The starting design is a 68-residue minibinder that lays two helices against a bacterial rhodanese domain-containing protein.

Target: MAIEQITPGIASEQMEDSTNPAIYLDVRTVEEYEAGHPEGAYNVPVMVRDESGQMVPNPDFKEKVEKIFPKTKRLVIGCMAGGRSQKACQILEAAGFESLANVQGGYGGTRDPSGFIAMKGWSQEGLPIESGNPPGRAYTG

Starting design: NKLTEKEIIKLYDRQSSDWLDYLQDEFYDFMLENIELTEKEAFKIFYEKVKPSFELFRIKFIKIYVLN

Backbone model:
């Protein structure tokens, strides 16, 4: 089944749903999340630094998400532009998560081959943001 | 309205910085698709793929904000 693609505005609306409010899962690095993220977002990075300082796929990604959320939870998954979060959605779908969407444009938007904005992201749409590493939502890796 | 030289420089710095953040996202996606490569190996390949885009960015920026 193809991963649902939604805009930041739609993601924000789904996070306000009264019956099954979506959770924004930010799959960017800890540093990116700390610098600014959608208000209320959780962080589980798909890429992390290992002991040698090398950026590698997070071997605990699936397990960490499974510890926080039941497979029935609506997750709207975002990164900086949509690429990392698309991969994260694929991993979680294979793990049995039932309600996933990729946030197109992510936090910072997409760009064309000349480097100019093609699609606005969460931060460019003026949607609610916060920063830092809030307890309970920041990554404990 | 025409931008001053200082305004042009600030705009270029901001837009190039935002673009580099986007390229970092694409680079991490490239690494997820090529997990056998180290970060260094992946960067060498990725840089050559995106290298032409740096010239396109500069040309398009000048056309939009300096010449028009």
């Amino acid at each position: 089944m193809a991963i649902e693609q939604i805009t930041p505005g739609i993601a924000s609306e789904q996070m306000e749903d009264s019956t099954n409010p979506a959770i924004y899962l930010d799959v960017r690095t800890v540093e990116e999340y700390e610098a600014g993220h959608p208000e209320g977002a959780y962080n589980v990075p798909v890429m992390v630094r290992d002991e040698s300082g090398q950026m590698v796929p997070n071997p605990d990604f699936k397990e960490k998400v499974e510890k926080i959320f039941p497979k029935t939870k609506r997750l709207v998954i975002g990164c900086m532009a949509g690429g990392r979060s698309q991969k994260a959605c694929q991993i979680l779908e294979a793990a049995g998560f039932e309600s996933l969407a990729n946030v197109q444009g992510g936090y910072g938007g997409t760009r064309d081959p000349s480097g100019f904005i093609a699609m606005k992201g969460w931060s460019q749409e003026g949607l609610p943001i916060e920063s830092g590493n809030p307890p309970g939502r920041a990554y404990t890796g | 309205n025409k931008l001053t030289e200082k305004e042009i420089i600030k705009l270029y710095d901001r837009q190039s910085s935002d673009w580099l953040d986007y390229l970092q996202d694409e680079f991490y996606d490239f690494m997820l698709e090529n997990i056998e490569l180290t970060e260094k190996e992946a960067f060498k390949i990725f840089y050559e793929k995106v290298k032409p885009s740096f010239e396109l960015f500069r040309i398009k920026f000048i056309k939009i904000y300096v010449l028009n």

The binder's first helix runs across the target's Met80 and Ala81 loop and the adjoining helix bearing Arg84 and Lys87, also reaching Met47, Met55 and Arg111. The second helix meets target Arg49 and the loop from Asp112 to Phe116. All structures and binding effects here are computed estimates, untested by experiment. Each step mutates the best design so far, called the reference.

## Step 1: Trp19 to Tyr

Binder Trp19 rests against target Arg111 and Gly115. Is binding weaker or stronger with Tyr here?

Result: Neither, as predicted, so the starting design remains the reference. Tyr19 keeps only the Gly115 contact, and the second helix loses some packing, apparently at little cost.

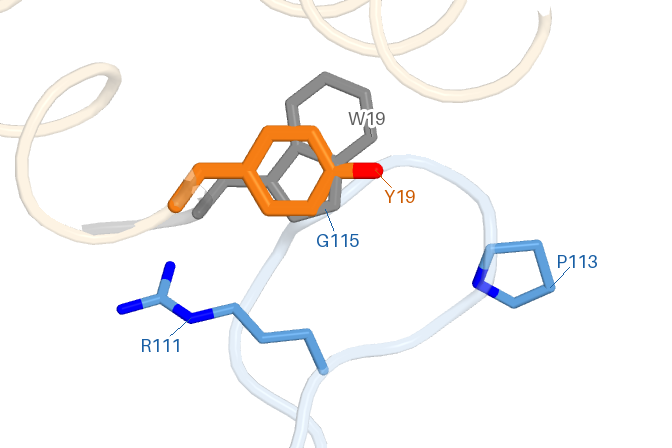
Trp19 to Tyr beside target Arg111, Pro113 and Gly115, with the old side chain gray, the new one orange and target residues blue. Dashes in these pictures mark polar contacts in a single prediction; only those that persist from model to model count as bonds in the text.

## Step 2: Asp25 to Glu

Binder Asp25 touches target Met80 and Ala81 and forms a salt bridge with Arg84. Where does the Glu variant stand relative to the reference?

Result: Level with it in predicted binding, so Asp25 stays. Glu25 keeps the salt bridge, reaches target Cys79 and hydrogen-bonds to the backbone of Gly83 and Arg84. The site seems to accept an acid of either length.

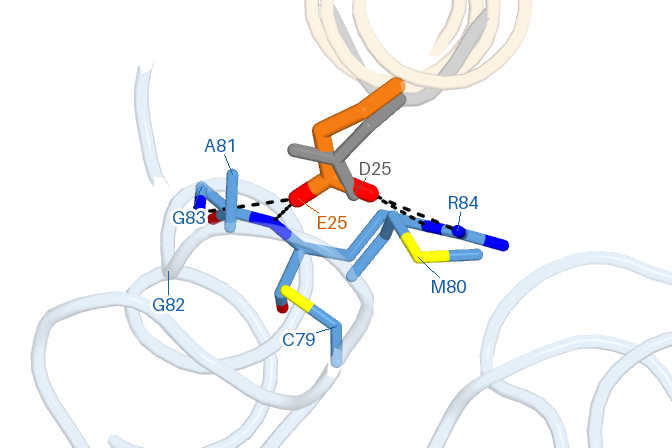
Asp25 to Glu beside target residues Cys79 through Arg84.

## Step 3: Asp18 to Glu, Trp19 to Phe

Binder Asp18 only grazes target Arg111, while Trp19 lies against Arg111 and Gly115. Should we worry that this pair might wreck binding?

Result: No, it is expected to enhance binding, and both mutations enter the reference. Glu18 forms a salt bridge with target Arg111, and Phe19 preserves the old ring's contacts. The longer acid's reach may help, but neither mutation is tested alone.

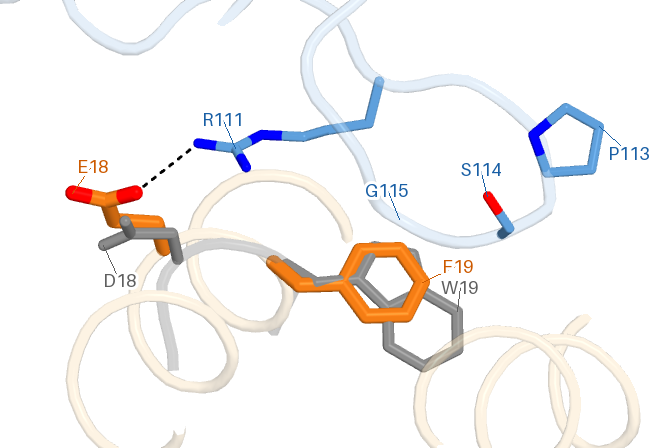
Asp18 to Glu and Trp19 to Phe near target Arg111, Pro113, Ser114 and Gly115.

## Step 4: Phe61 to Tyr

In the new reference, binder Phe61 just brushes target Phe116. Would the Tyr variant be preferred for engaging the target?

Result: No, the reference is predicted to bind better and keeps Phe61. Tyr61 makes the same marginal contact, so the contacts do not explain the decline.

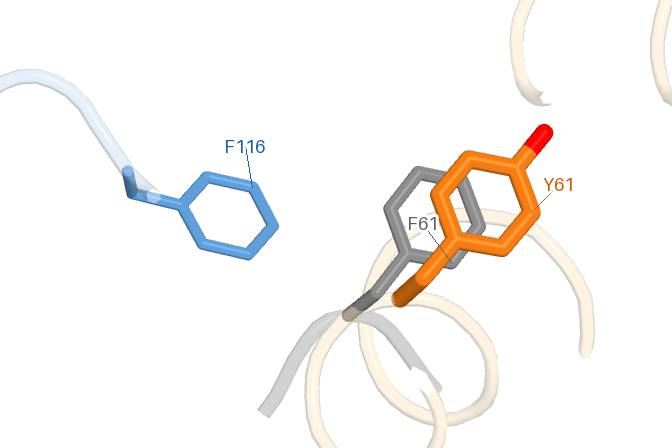
Phe61 to Tyr beside target Phe116.

## Step 5: Leu32 to Lys

Binder Leu32 nestles among target Met47, Pro57, Arg84 and Lys87. Is the binder weaker or stronger with Lys?

Result: Far weaker, by prediction, so Leu32 stays. The variant cannot be placed reliably on the target. A likely reason is that Lys brings a positive charge into a partly hydrophobic pocket already flanked by positive side chains.

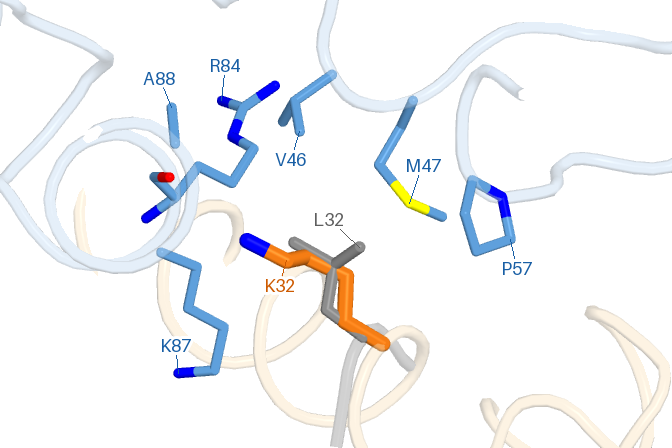
Leu32 to Lys, overlaid on the earlier design's pose, among target Val46, Met47, Pro57, Arg84 and Lys87.

## Step 6: Glu39 to Tyr

Binder Glu39 forms a salt bridge with target Arg49, touches Met55 and hydrogen-bonds to its backbone. Where does the Tyr variant stand?

Result: Behind the reference in modelled binding, so Glu39 stays. Tyr39 trades those interactions for contact with target Gln54, and binder Met31 also leaves target Met55. A neutral ring probably cannot replace the acid's charge pairing and backbone bond.

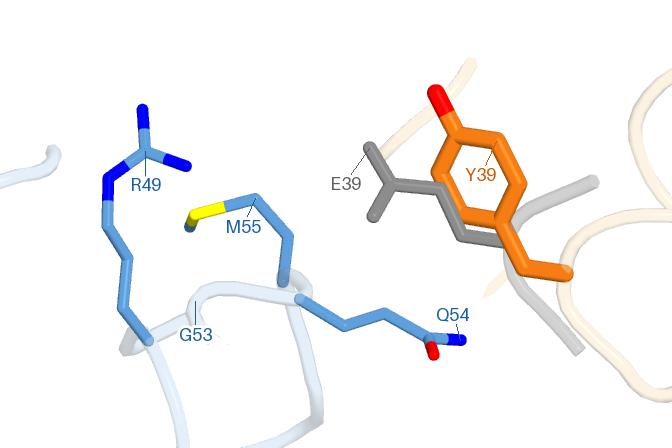
Glu39 to Tyr near target Arg49, Gly53, Gln54 and Met55.

## Step 7: Tyr22 to Leu

Binder Tyr22 sits against target Ala81, Thr110 and Arg111. Is there reason to fear that Leu will spoil binding?

Result: Yes, binding is predicted to worsen greatly, and Tyr22 is retained. No dependable bound arrangement emerges. Tyrosine's long, flat side chain may bridge the two target loops in a way that shorter, branched Leu cannot.

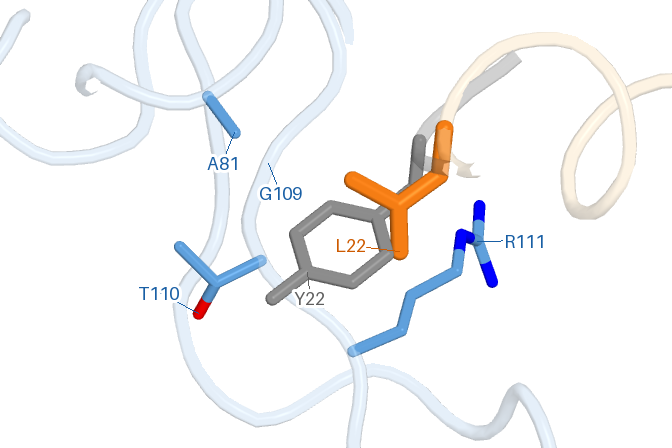
Tyr22 to Leu beside target Ala81, Gly109, Thr110 and Arg111.

## Step 8: Gln15 to Met

Binder Gln15 hardly reaches target Phe116. Would the Met variant be preferred over the reference?

Result: Yes, it is predicted to bind better and becomes the reference. Met15 and binder Tyr65 now both press against target Phe116, although binder Lys60 loses its hydrogen bond to target Ser114. A flexible, nonpolar side chain likely suits the aromatic ring better than an amide does.

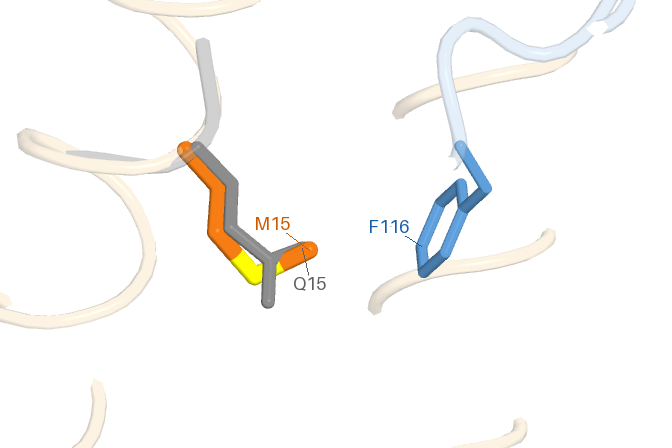
Gln15 to Met beside target Phe116.

## Step 9: Asp21 to Val, Ser53 to Thr

Binder Asp21 skims target Met80, and binder Ser53 hydrogen-bonds to the backbone of target Pro113. Is binding weaker or stronger with both mutations?

Result: Weaker, as computed, so neither is kept. Val21 settles against Met80, but Thr53 loses the backbone bond, and binder Asp29 and Glu33 lose salt bridges to target Lys87. These polar losses may outweigh the added packing, though neither mutation can be singled out.

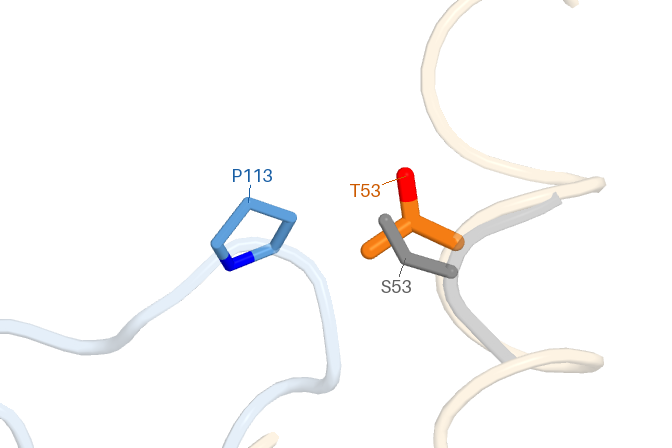
Ser53 to Thr beside target Pro113.

## Step 10: Asp29 to Thr

Binder Asp29 touches target Gly83 and forms a salt bridge with Lys87. Where does the Thr variant stand relative to the reference?

Result: Ahead in predicted binding, making it the new reference. Thr29 gives up the salt bridge but fits against Gly83 and Lys87 and hydrogen-bonds to the backbone of target Arg84. Binder Phe19 and Asp21 gain packing, and Asp25 shifts a backbone bond from target Ala81 to Gly83. Close fit seems to matter more here than charge.

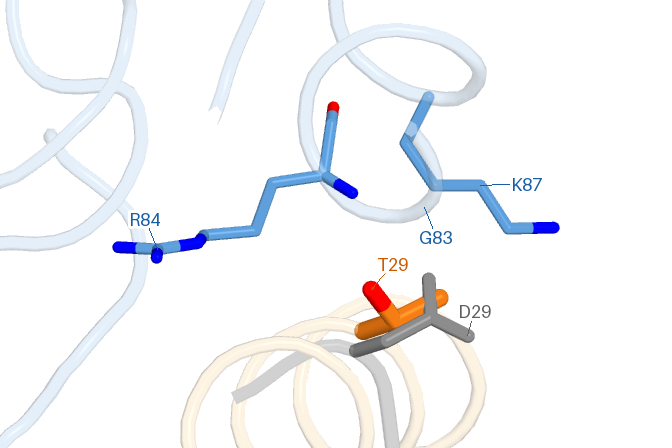
Asp29 to Thr beside target Gly83, Arg84 and Lys87.

## Step 11: Leu32 to Asp

Binder Leu32 now contacts target Val46, Met47, Pro57, Arg84 and Lys87. Should we worry about putting Asp here?

Result: Yes, binding is predicted to worsen sharply, so Leu32 remains. Asp32 forms a salt bridge with Lys87 but abandons the packing, and binder Asp25 loses its bonds to the target backbone. With both Lys and Asp faring badly, this pocket appears to need a hydrophobic occupant.

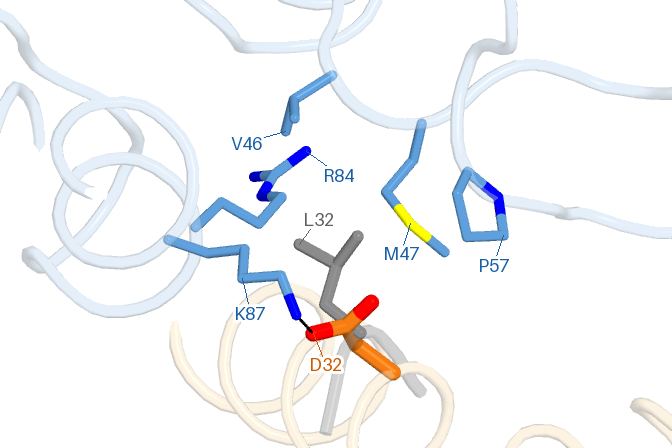
Leu32 to Asp among target Val46, Met47, Pro57, Arg84 and Lys87.

## Step 12: Gln24 to Asn, Tyr28 to Phe

Binder Gln24 hydrogen-bonds to target Glu32, while binder Tyr28 lies against target Met47, Met55 and Arg84. Would this double variant be preferred?

Result: No; neither design is predicted to bind better, and the reference stands. Asn24 makes no lasting target contact, while Phe28 keeps the ring's partners. Unless the two effects cancel, the Gln24 bond and the Tyr28 hydroxyl seem to contribute little.

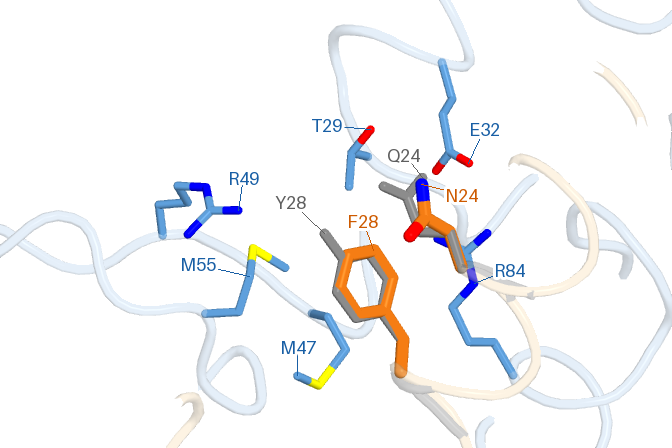
Gln24 to Asn and Tyr28 to Phe near target Glu32, Met47, Met55 and Arg84.

## Step 13: Tyr28 to Ile

Binder Tyr28 still spans target Met47, Met55 and Arg84. Is the binder weaker or stronger with Ile?

Result: Weaker, in the prediction, so Tyr28 stays. Ile28 no longer reaches Met55, and binder Phe19, Asp21 and Gln24 lose contacts too. Given that Phe is tolerated, the breadth of an aromatic ring probably matters here.

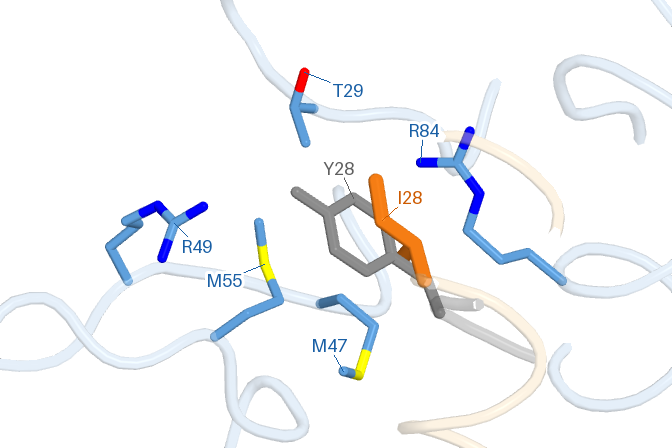
Tyr28 to Ile near target Met47, Arg49, Met55 and Arg84.

## Step 14: Phe19 to Trp, Lys60 to Asn

Binder Phe19 touches target Arg111 and Gly115. Binder Lys60 forms a salt bridge with target Asp112 and leans on Phe116. Where does the double variant stand?

Result: Behind the reference in computed binding, so both mutations are dropped. Trp19 keeps only Arg111, Asn60 touches only target Ser114, and binder Phe57 leaves Phe116. These losses plausibly outweigh new contacts elsewhere with target Gln54 and Pro113, but each mutation's share is unresolved.

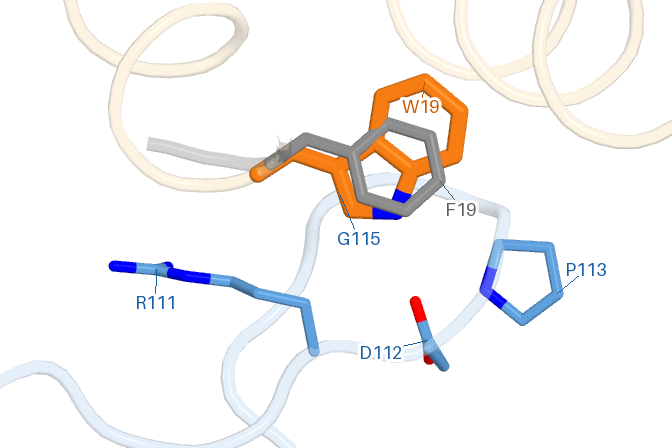
Phe19 to Trp near target Arg111, Asp112, Pro113 and Gly115.

## Step 15: Gln24 to His, Asp25 to Asn

Binder Gln24 hydrogen-bonds to target Glu32. Binder Asp25 pairs with target Arg84, touches Met80 and Ala81, and hydrogen-bonds to the backbone of Met80 and Gly83. Should these mutations worry us?

Result: Yes, binding is predicted to be much worse, and neither is kept. His24 finds no steady partner. Asn25 still touches Met80 and hydrogen-bonds to Arg84, but the salt bridge and backbone bonds disappear. The lost charge is a plausible cause, though His24 may contribute.

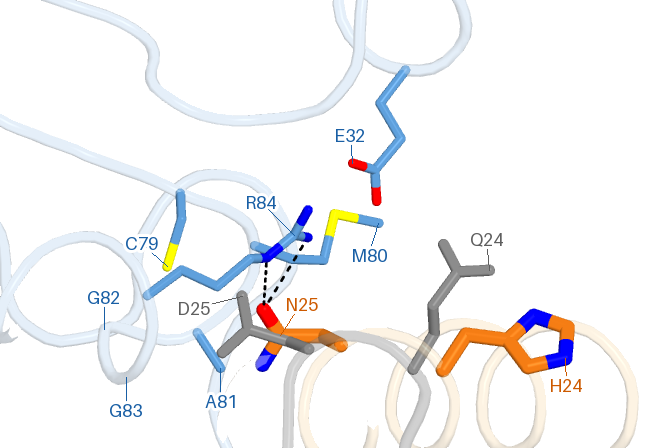
Gln24 to His and Asp25 to Asn near target Glu32 and Cys79 through Arg84.

## Step 16: Asp25 to Ile

Binder Asp25 engages both target Arg84 and the neighboring loop backbone. Would the Ile variant be preferred over the reference?

Result: No, the reference is predicted to bind far better and keeps Asp25. Ile25 retains only packing against target Met80, and binder Phe19, Asp21 and Gln24 lose contacts. Alongside the Glu and Asn variants, this suggests that the site needs a carboxylate.

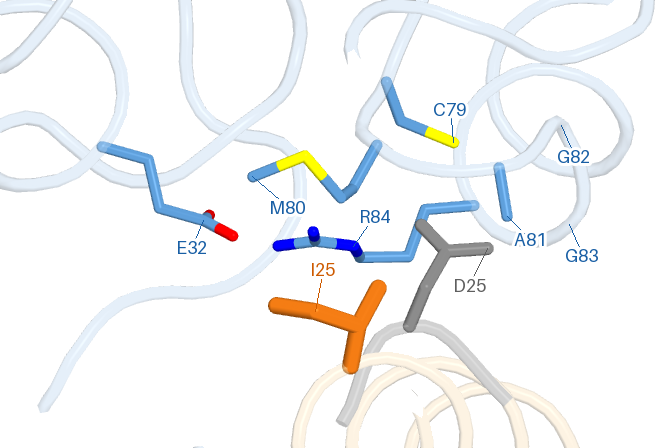
Asp25 to Ile near target Glu32 and Cys79 through Arg84.

## What this target wants

The best design overall carries Gln15 to Met, Asp18 to Glu, Trp19 to Phe and Asp29 to Thr. It is predicted to bind far better than the start, with a confidently modelled interface.

Final design: NKLTEKEIIKLYDRMSSEFLDYLQDEFYTFMLENIELTEKEAFKIFYEKVKPSFELFRIKFIKIYVLN

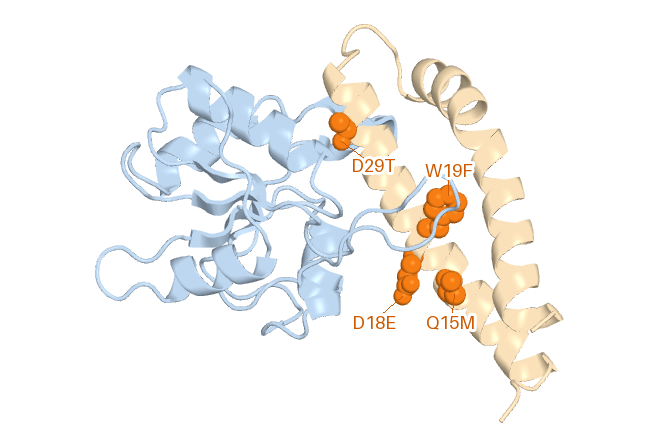
The final complex, with the target pale blue, the binder pale orange and side chains that differ from the start as orange spheres.

The predictions favor three binder anchors: aromatic Tyr22 between the target's Ala81 and Arg111 loops, Asp or Glu at position 25 facing target Arg84, and hydrophobic Leu32 in the pocket around target Met47 and Pro57.

Around these, they favor a ring at binder position 28 against target Met47 and Met55, compact Thr29 beside target Gly83, Glu39 paired with target Arg49, and nonpolar Met15 against target Phe116. Binder Glu18 and Phe19 are favored as a pair near target Arg111. Keeping binder Ser53 and Lys60 looks prudent, although each is changed only alongside another mutation.

The predictions argue against charge at binder position 32, loss of the acid at 25 or 39, branched aliphatic replacements for the rings at 22 and 28, and Tyr at 61.